The starting design was a nanobody of 119 residues, set against a methyltransferase from Eubacteriales. Nothing here was measured in an experiment: the structures and the effects on binding are all computational predictions.

Target sequence: MKKILIEVVCAATAKSYEFLLPAQMSVGVARKKIIEQIIAYEENEDLFQGTETILFCDMEQKEILNEKFTLEESGIYGGNRLILI

Starting nanobody: QVQLQESGGGLVQAGGSLRLSCAASGIDYDILLMAWYRQTPGKQRERIAIIMRRRSEHYVDSVKGRFTISRDDAKNTMYLQMNSLIPEDTAVYYCNLFLLEKRRDGEFWGRGTQVTVSS

Co-folded model of the target and the binder:
């Protein structure tokens, strides 16, 4: 199983996090797991309270990722910077 | 010094329209995204619309079909066209942008403009 290392900037915490994820994982599943792991790491279940939709964007492509595509299909390679906003 | 200035707010009757503008100055690098937020008293600030450098747009459900975000990169200006306004749209509207820069990525905010929708 090919895994990729990605950096995720979280606007809510003003921090970056690194995740090692399968390249074939869908963007939607990755977004959900990353959010859950940030909440757990920060020990703050209210971290995203008041945000109706948390968007998952690629900082290099300057675009919102399509949740139905895999990370690989979305052009996400090792070293990409992504942002949750 | 990055500065954001909102304009176009005011009092409008329900069913009416307003167009908000946000002019950005002091911008030396690419703007990754621009967004509109609003805040009502006693509630947290809510992002209602966002536009990416590549022009993708996203709206919260409560404004879809009524509000349209746009950007003019030559003028570093963002707009929000608000149609079919309802009293629940009453809020202070803030513009927001995120810059990509090697030394300082960052989020910047305007001071806000009041929109009041009377029934």
């Amino acid at each position: 199983m090919k895994k990729i290392l990605i950096e995720v900037v979280c606007a809510a915490t003003a921090k970056s996090y690194e995740f090692l994820l399968p390249a074939q994982m869908s963007v939607g599943v990755a977004r959900k797991k990353i959010i859950e792991q940030i909440i757990a790491y920060e020990e703050n279940e209210d971290l995203f309270q008041g945000t109706e939709t948390i968007l998952f964007c690629d900082m290099e492509q300057k675009e919102i990722l399509n949740e139905k595509f895999t990370l690989e299909e979305s052009g996400i390679y090792g070293g990409n910077r992504l942002i949750l906003i | 010094q990055v500065q954001l200035q909102e304009s176009g707010g005011g009092l409008v009757q329900a069913g009416g329209s307003l167009r908000l503008s946000c002019a950005a100055s002091g911008i030396d690098y690419d703007i990754l995204l621009m967004a509109w937020y609003r805040q009502t008293p006693g509630k947290q600030r809510e992002r209602i619309a966002i536009i990416m450098r590549r022009r993708s747009e996203h709206y919260v459900d409560s404004v879809k079909g009524r509000f349209t975000i746009s950007r003019d990169d030559a003028k570093n200006t963002m707009y929000l066209q608000m149609n079919s306004l309802i009293p629940e749209d009453t809020a202070v509207y803030y513009c927001n942008l995120f810059l990509l820069e090697k030394r300082r990525d960052g989020e910047f905010w305007g001071r806000g403009t009041q929109v009041t929708v009377s029934s």

We'll number residues sequentially along each chain, without an antibody numbering scheme. The nanobody sat against a largely hydrophobic patch of the target's strands. Its CDR2 laid Met52 across the target's Cys57, Lys62, Glu63 and Ile64, while its Ile50 and His58 rested on the target's Leu55. From CDR1 and CDR3, Leu32, Leu33, Phe98 and Leu100 together covered the target's Met59, Ile83 and Ile85.

There were polar contacts too. The binder's Asp30 and Asp105 formed salt bridges with the target's Lys62 and Arg81, respectively, and its framework Arg47 hydrogen-bonded to the target backbone at Thr53 and Ile85. We'll compare each variant with the parent, meaning the best design up to that point.

## Position 53

With serine in place of Arg53 in CDR2, the variant scored above the starting design. The arginine had lain against the target's Lys62, whereas serine hydrogen-bonded to that lysine's backbone. Removing a positive charge beside another may have helped, though the whole pose also shifted. The binder's Ser56 gained a bond to the target's Ile64 backbone, and its Glu101 paired with the target's Arg81, while its Asp30 lost its salt bridge. Ser53 was carried forward.

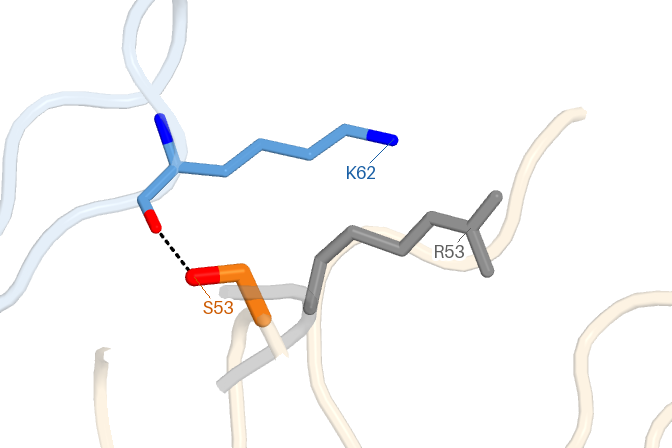
Serine in place of Arg53 near Lys62, with the old side chain gray, the new one orange and the target's residues blue. These views use one predicted model apiece and draw its polar contacts as dashes; the text goes by what most predictions agree on, which may be fewer bonds.

## Positions 33 and 56

Isoleucine in place of Leu33 in CDR1, together with valine in place of Ser56 in CDR2, scored below the parent. In a shifted pose, Ile33 touched the target's Ile83 as well as Ile85. Valine lay against the target's Glu63 and Ile64, but serine's hydrogen bond to the Ile64 backbone was gone. Losing the hydroxyl may have mattered, although we can't separate the two mutations.

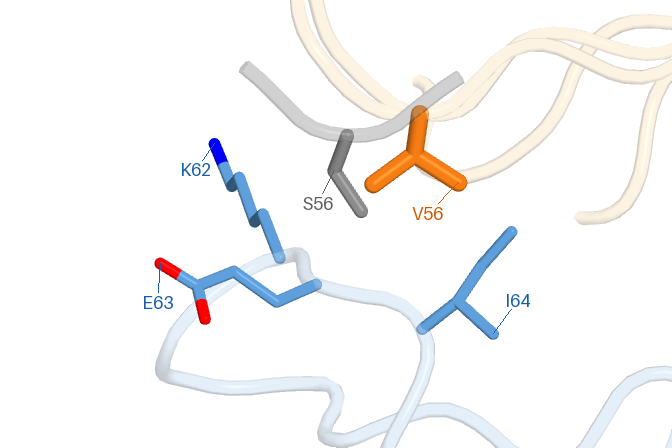
Valine in place of Ser56, beside the target's Lys62, Glu63 and Ile64.

## Position 56

Proline in place of Ser56, on its own, also scored below the parent. Serine had engaged the target's Glu63 and Ile64, and proline made no lasting contact. With neither a hydroxyl nor a backbone NH to offer, it was probably a poor partner for this exposed strand.

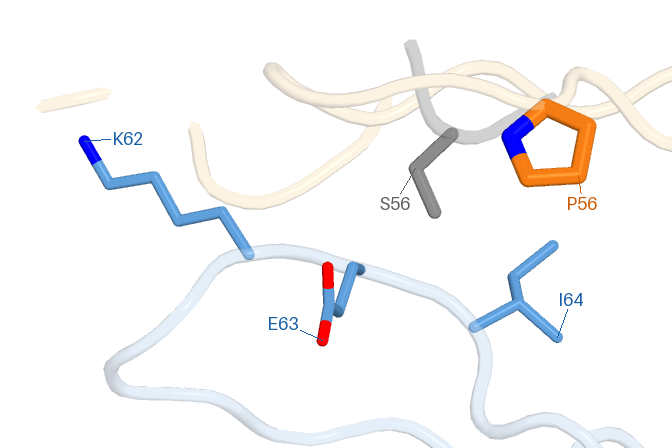
Proline in place of Ser56, with the target's Lys62, Glu63 and Ile64.

## Positions 53 and 56

Next came tyrosine in place of Ser53 and aspartate in place of Ser56, and this CDR2 pair scored far below the parent. Tyrosine leaned on the target's Lys62 without serine's backbone bond. Aspartate kept the bond to the target's Ile64, but brought a negative charge close to the target's Glu63. Repulsion is a plausible cause, and the bulky ring may have contributed.

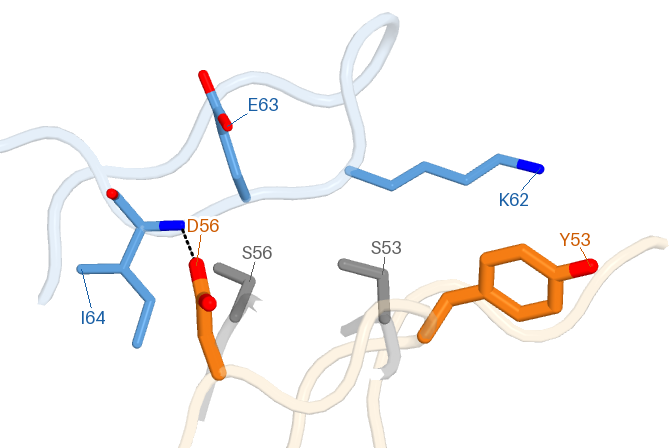
Aspartate in place of Ser56 and tyrosine in place of Ser53, near the target's Lys62, Glu63 and Ile64.

## Position 50

Serine in place of Ile50 in CDR2 scored about level with the parent and was not kept. Isoleucine had rested on the target's Leu55, while serine only grazed Leu55 and Ile64. The binder's Leu33 now reached that leucine, and its Met52 reached that isoleucine, so neighbours may have made up for the missing bulk.

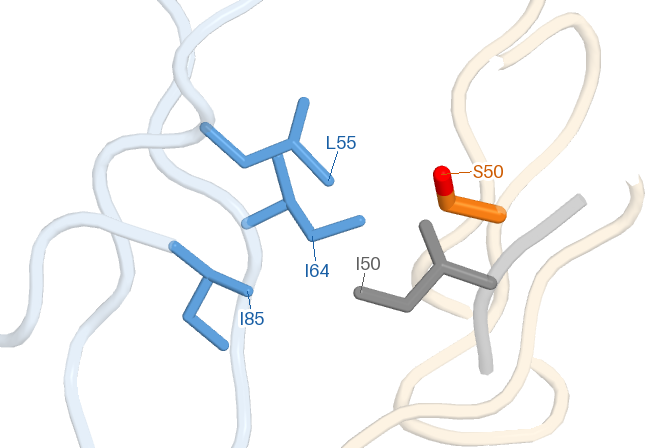
Serine in place of Ile50, facing the target's Leu55, Ile64 and Ile85.

## Positions 32 and 100

A variant with tyrosine in place of Leu32 in CDR1 and asparagine in place of Leu100 in CDR3 scored much like the parent, which stayed. Both leucines had touched the target's Met59. Tyrosine kept that contact and traded one with the target's Ile83 for a hydrogen bond to Arg81, which asparagine merely brushed. Polar gains may have offset hydrophobic losses.

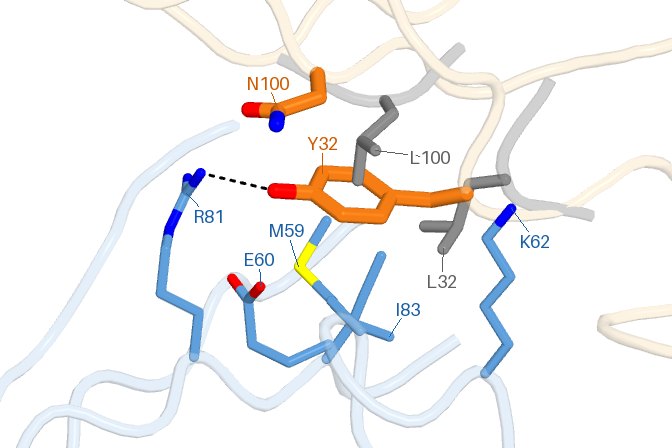
Tyrosine in place of Leu32 and asparagine in place of Leu100, around the target's Met59, Arg81 and Ile83.

## Position 32

When methionine went in place of Leu32, the variant scored below the parent. Like tyrosine, it held the target's Met59 and let go of Ile83, but it gained no hydrogen bond in exchange. The salt bridge from the binder's Glu101 also disappeared. Branched leucine seems to have spanned the two hydrophobic residues better than this flexible chain did.

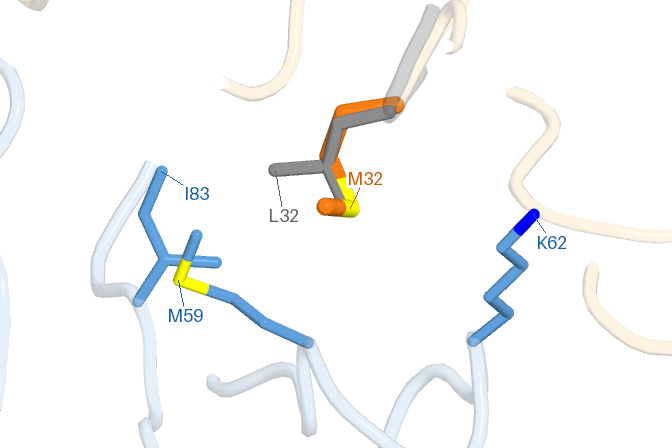
Methionine in place of Leu32, near the target's Met59, Lys62 and Ile83.

## Positions 52 and 56

Two CDR2 mutations, glutamine in place of Met52 and lysine in place of Ser56, scored far below the parent. No reliable pose emerged, so we have no new contacts to read. Methionine had covered the target's Cys57, Lys62 and Glu63, and a polar amide might fit there poorly. Exchanging the small serine for a long lysine could equally have been responsible.

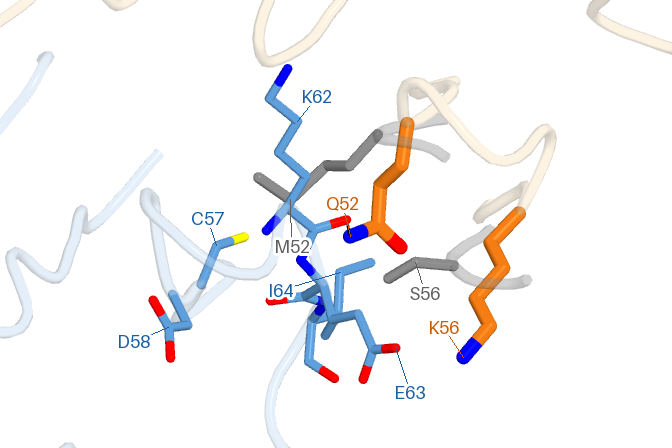
Glutamine in place of Met52 and lysine in place of Ser56, with the target's Cys57, Lys62, Glu63 and Ile64.

## Position 58

With valine in place of His58 in CDR2, the design scored below the parent. Valine kept histidine's contact with the target's Leu55 and added Ile64, while the binder's Ser53 lost its backbone bond to the target's Lys62. A hydrophobic residue looks reasonable here, and the contacts don't clearly explain the drop.

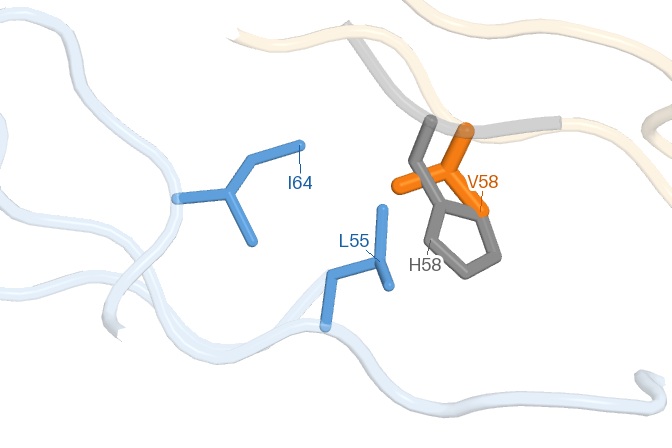
Valine in place of His58, beside the target's Leu55 and Ile64.

## Position 104

Lysine in place of Arg104 in CDR3 scored on a par with the parent and was set aside. Arginine had touched the target's Ala14, and lysine found no stable partner. That contact apparently contributed little.

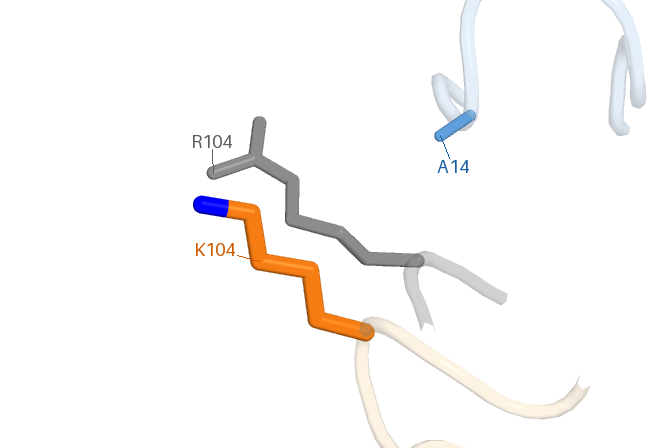
Lysine in place of Arg104, with the target's Ala14.

## Position 100

For lysine in place of Leu100, the score was again about the parent's, and leucine stayed. Lysine still lay against the target's Met59, presumably using the hydrocarbon part of its side chain. Notice that the binder's Glu101 lost its salt bridge to the target's Arg81 at no evident cost, which suggests that bridge was dispensable.

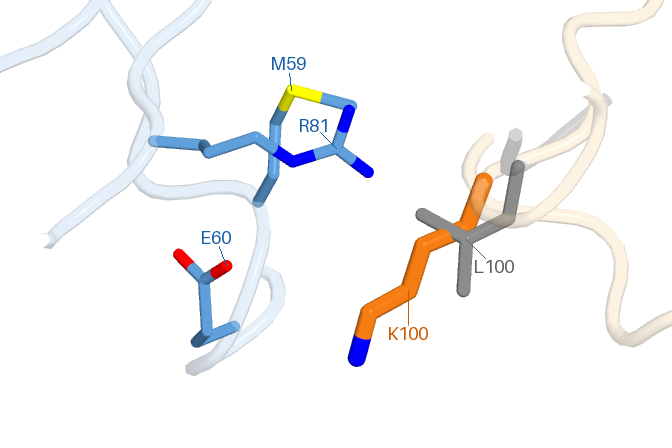
Lysine in place of Leu100, near the target's Met59, Glu60 and Arg81.

## Positions 55 and 105

Glycine in place of Arg55 in CDR2, with valine in place of Asp105 in CDR3, scored above the parent. Neither old residue had a consistent contact in that design. Glycine just brushed the target's Glu63, and valine settled on the target's Met59, plausibly extending the hydrophobic interface.

Elsewhere, the binder's Asp30 regained its bridge to the target's Lys62, while its Ser53 and Ser56 lost their bonds to the target's Lys62 and Ile64 backbones. We can't credit either mutation alone, and both passed into the new parent.

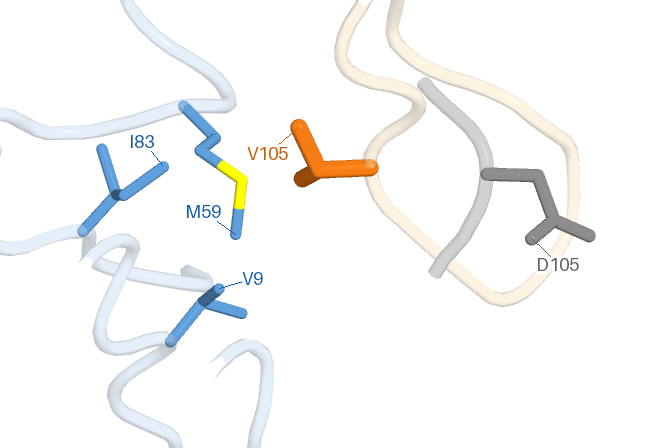
Valine in place of Asp105 near the target's Val9, Met59 and Ile83, with the old binder laid onto the new pose.

## Positions 53 and 56 again

Phenylalanine in place of Ser53 and tryptophan in place of Ser56 scored far below this parent. The serines had touched the target's Lys62 and hydrogen-bonded to its Glu63, respectively. With the two rings, the complex could not be modelled with confidence. They may have crowded a loop that ran close along the target's strand.

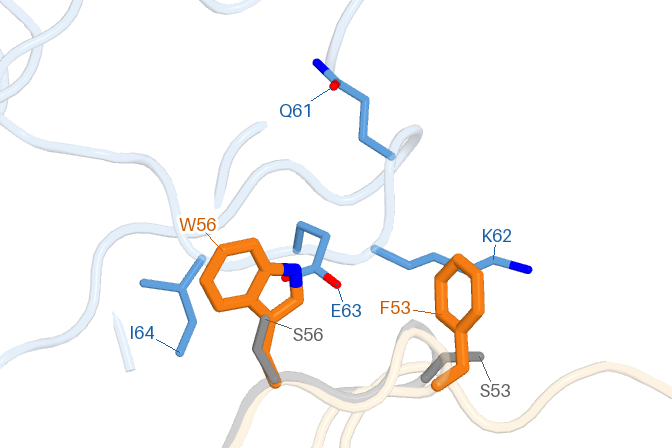
Tryptophan in place of Ser56 and phenylalanine in place of Ser53, laid onto the earlier design's pose beside the target's Lys62, Glu63 and Ile64.

## Position 50 again

Tyrosine in place of Ile50 gave a variant that scored below the parent. It kept the target's Leu55 but exchanged contact with Ile85 for Ile64, and the binder's Arg47 lost its hydrogen bond to the target's Ile85 backbone. Since serine had been tolerated here, this site seems more sensitive to added bulk than to lost bulk.

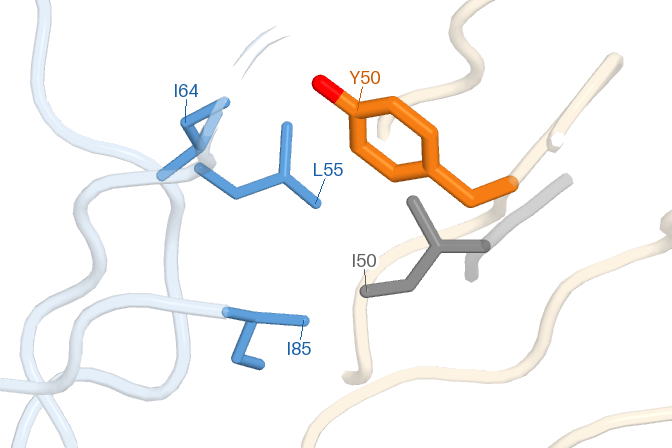
Tyrosine in place of Ile50, among the target's Leu55, Ile64 and Ile85.

## Positions 33 and 52

The combination of valine in place of Leu33 and tryptophan in place of Met52 scored far below the parent and yielded no trustworthy pose. Leucine had reached the target's Ile85, and methionine had spread over its Cys57 and Lys62 through Ile64. A rigid indole may not fit where methionine could bend, though the shorter valine may share the blame.

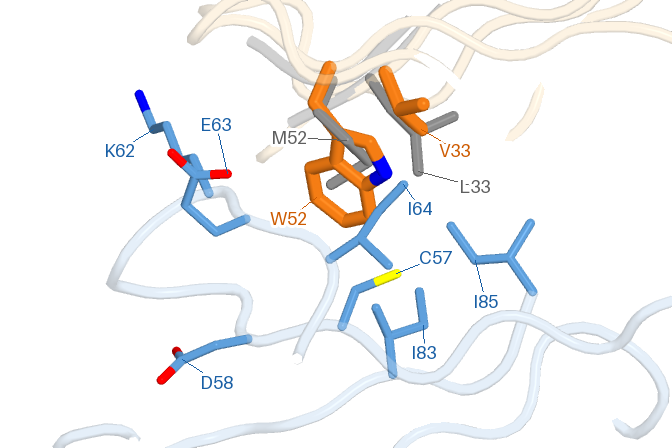
Tryptophan in place of Met52 and valine in place of Leu33, with target residues including Cys57, Ile64 and Ile85.

## Positions 54 and 104

With glycine in place of Arg54 in CDR2 and glycine in place of Arg104 in CDR3, the variant scored above the parent. Gly54 gave up arginine's packing against the target's Lys62 and Glu63 but kept the backbone-to-backbone bond with Lys62. Position 104 only skimmed the target, before and after.

The binder's Gly55 now bonded through its backbone to the target's Glu63, and its Val105 reached the target's Ile83. Less positive charge near the target's Lys62 and Arg81, or a more pliable loop, could explain the gain. Both glycines were carried forward.

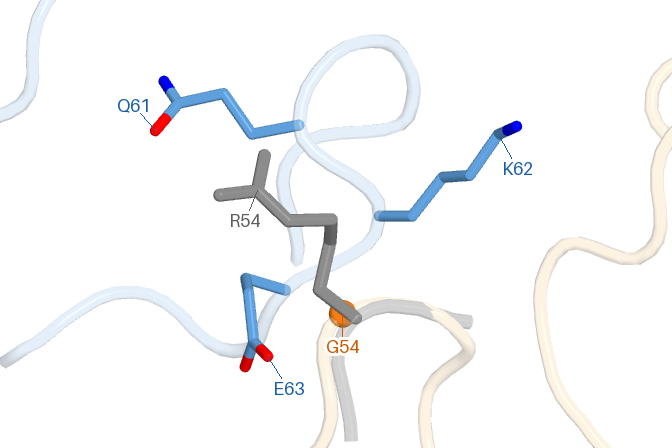
Glycine in place of Arg54, alongside the target's Gln61, Lys62 and Glu63.

## Positions 30 and 100

Glutamate in place of Asp30 in CDR1, paired with tryptophan in place of Leu100, scored far below the updated parent. Glutamate preserved the salt bridge to the target's Lys62. Tryptophan stayed on the target's Met59 but touched Arg81 instead of Lys62, and the binder's framework lost contacts with the target's Glu52 and Ile85. The ring may have disturbed the fit, though it wasn't tested alone.

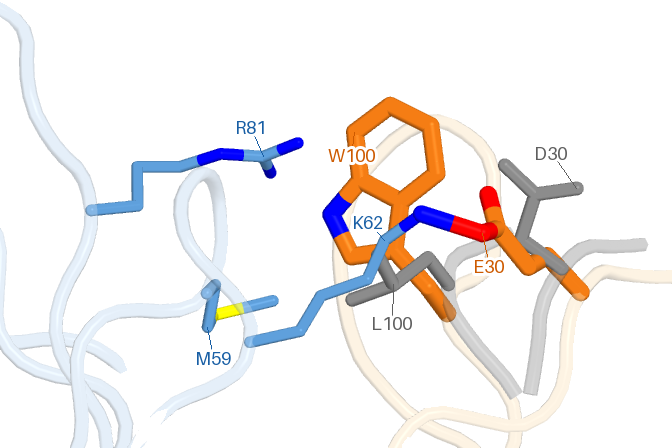
Tryptophan in place of Leu100 and glutamate in place of Asp30, near the target's Met59, Lys62 and Arg81.

## Positions 30 and 54

Glycine in place of Asp30 and phenylalanine in place of Gly54 scored far below the parent, with no dependable pose to inspect. Both original residues had held the target's Lys62, one by charge and one by backbone. The salt bridge was necessarily gone, and phenylalanine might have hindered the backbone pairing, although arginine had managed it.

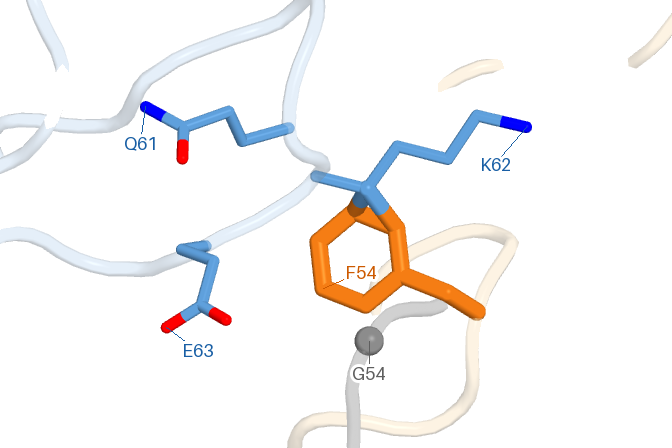
Phenylalanine in place of Gly54, with the target's Gln61, Lys62 and Glu63.

## Positions 58 and 100

A variant carrying tyrosine in place of His58 and tryptophan in place of Leu100 scored far below the parent. Tyrosine kept the target's Leu55 and turned histidine's packing on the target's Thr53 into a hydrogen bond. Tryptophan again moved from the target's Lys62 to Arg81, and framework contacts with the target's Glu52 and Ile85 again fell away, despite a new salt bridge from the binder's Arg47. That repetition casts suspicion on tryptophan without proving it responsible.

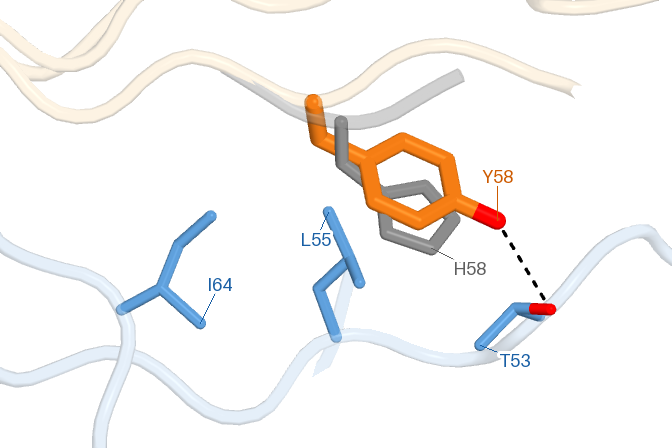
Tyrosine in place of His58, beside the target's Thr53, Leu55 and Ile64.

## The resulting design and its interface

The best design carried Ser53, Gly54, Gly55, Gly104 and Val105. It scored far above the starting nanobody, and its interface was predicted with confidence.

Final nanobody: QVQLQESGGGLVQAGGSLRLSCAASGIDYDILLMAWYRQTPGKQRERIAIIMSGGSEHYVDSVKGRFTISRDDAKNTMYLQMNSLIPEDTAVYYCNLFLLEKRGVGEFWGRGTQVTVSS

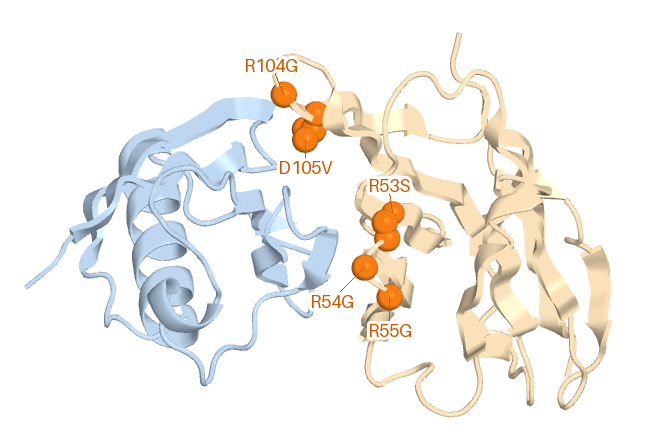
The whole final complex, with the target pale blue, the binder pale orange and the side chains that differ from the start as orange spheres.

So what does this target want? Along its strand from Lys62 to Ile64, the predictions favor small, uncharged residues at binder positions 53 to 56, with backbone hydrogen bonds from the glycines and a hydroxyl at 56. Beside them, they favor keeping flexible Met52 over the target's Cys57, although it was only ever changed alongside another residue.

Over the target's Met59, Ile83 and Ile85, they favor hydrophobic side chains, supplied by the binder's Leu32, Leu33, Phe98, Leu100 and Val105. Its Ile50 and His58 covered the target's Leu55, its Arg47 held the target backbone, and its Asp30 paired with the target's Lys62. Position 50 tolerated serine, and position 100 tolerated lysine.

The predictions argue against proline at binder position 56 and tyrosine at 50. Less directly, since these came in pairs, they argue against an acid facing the target's Glu63 and against large rings at binder positions 52, 53, 54, 56 and 100. Above all, they favor a compact CDR2 that can lie close against the target's strand.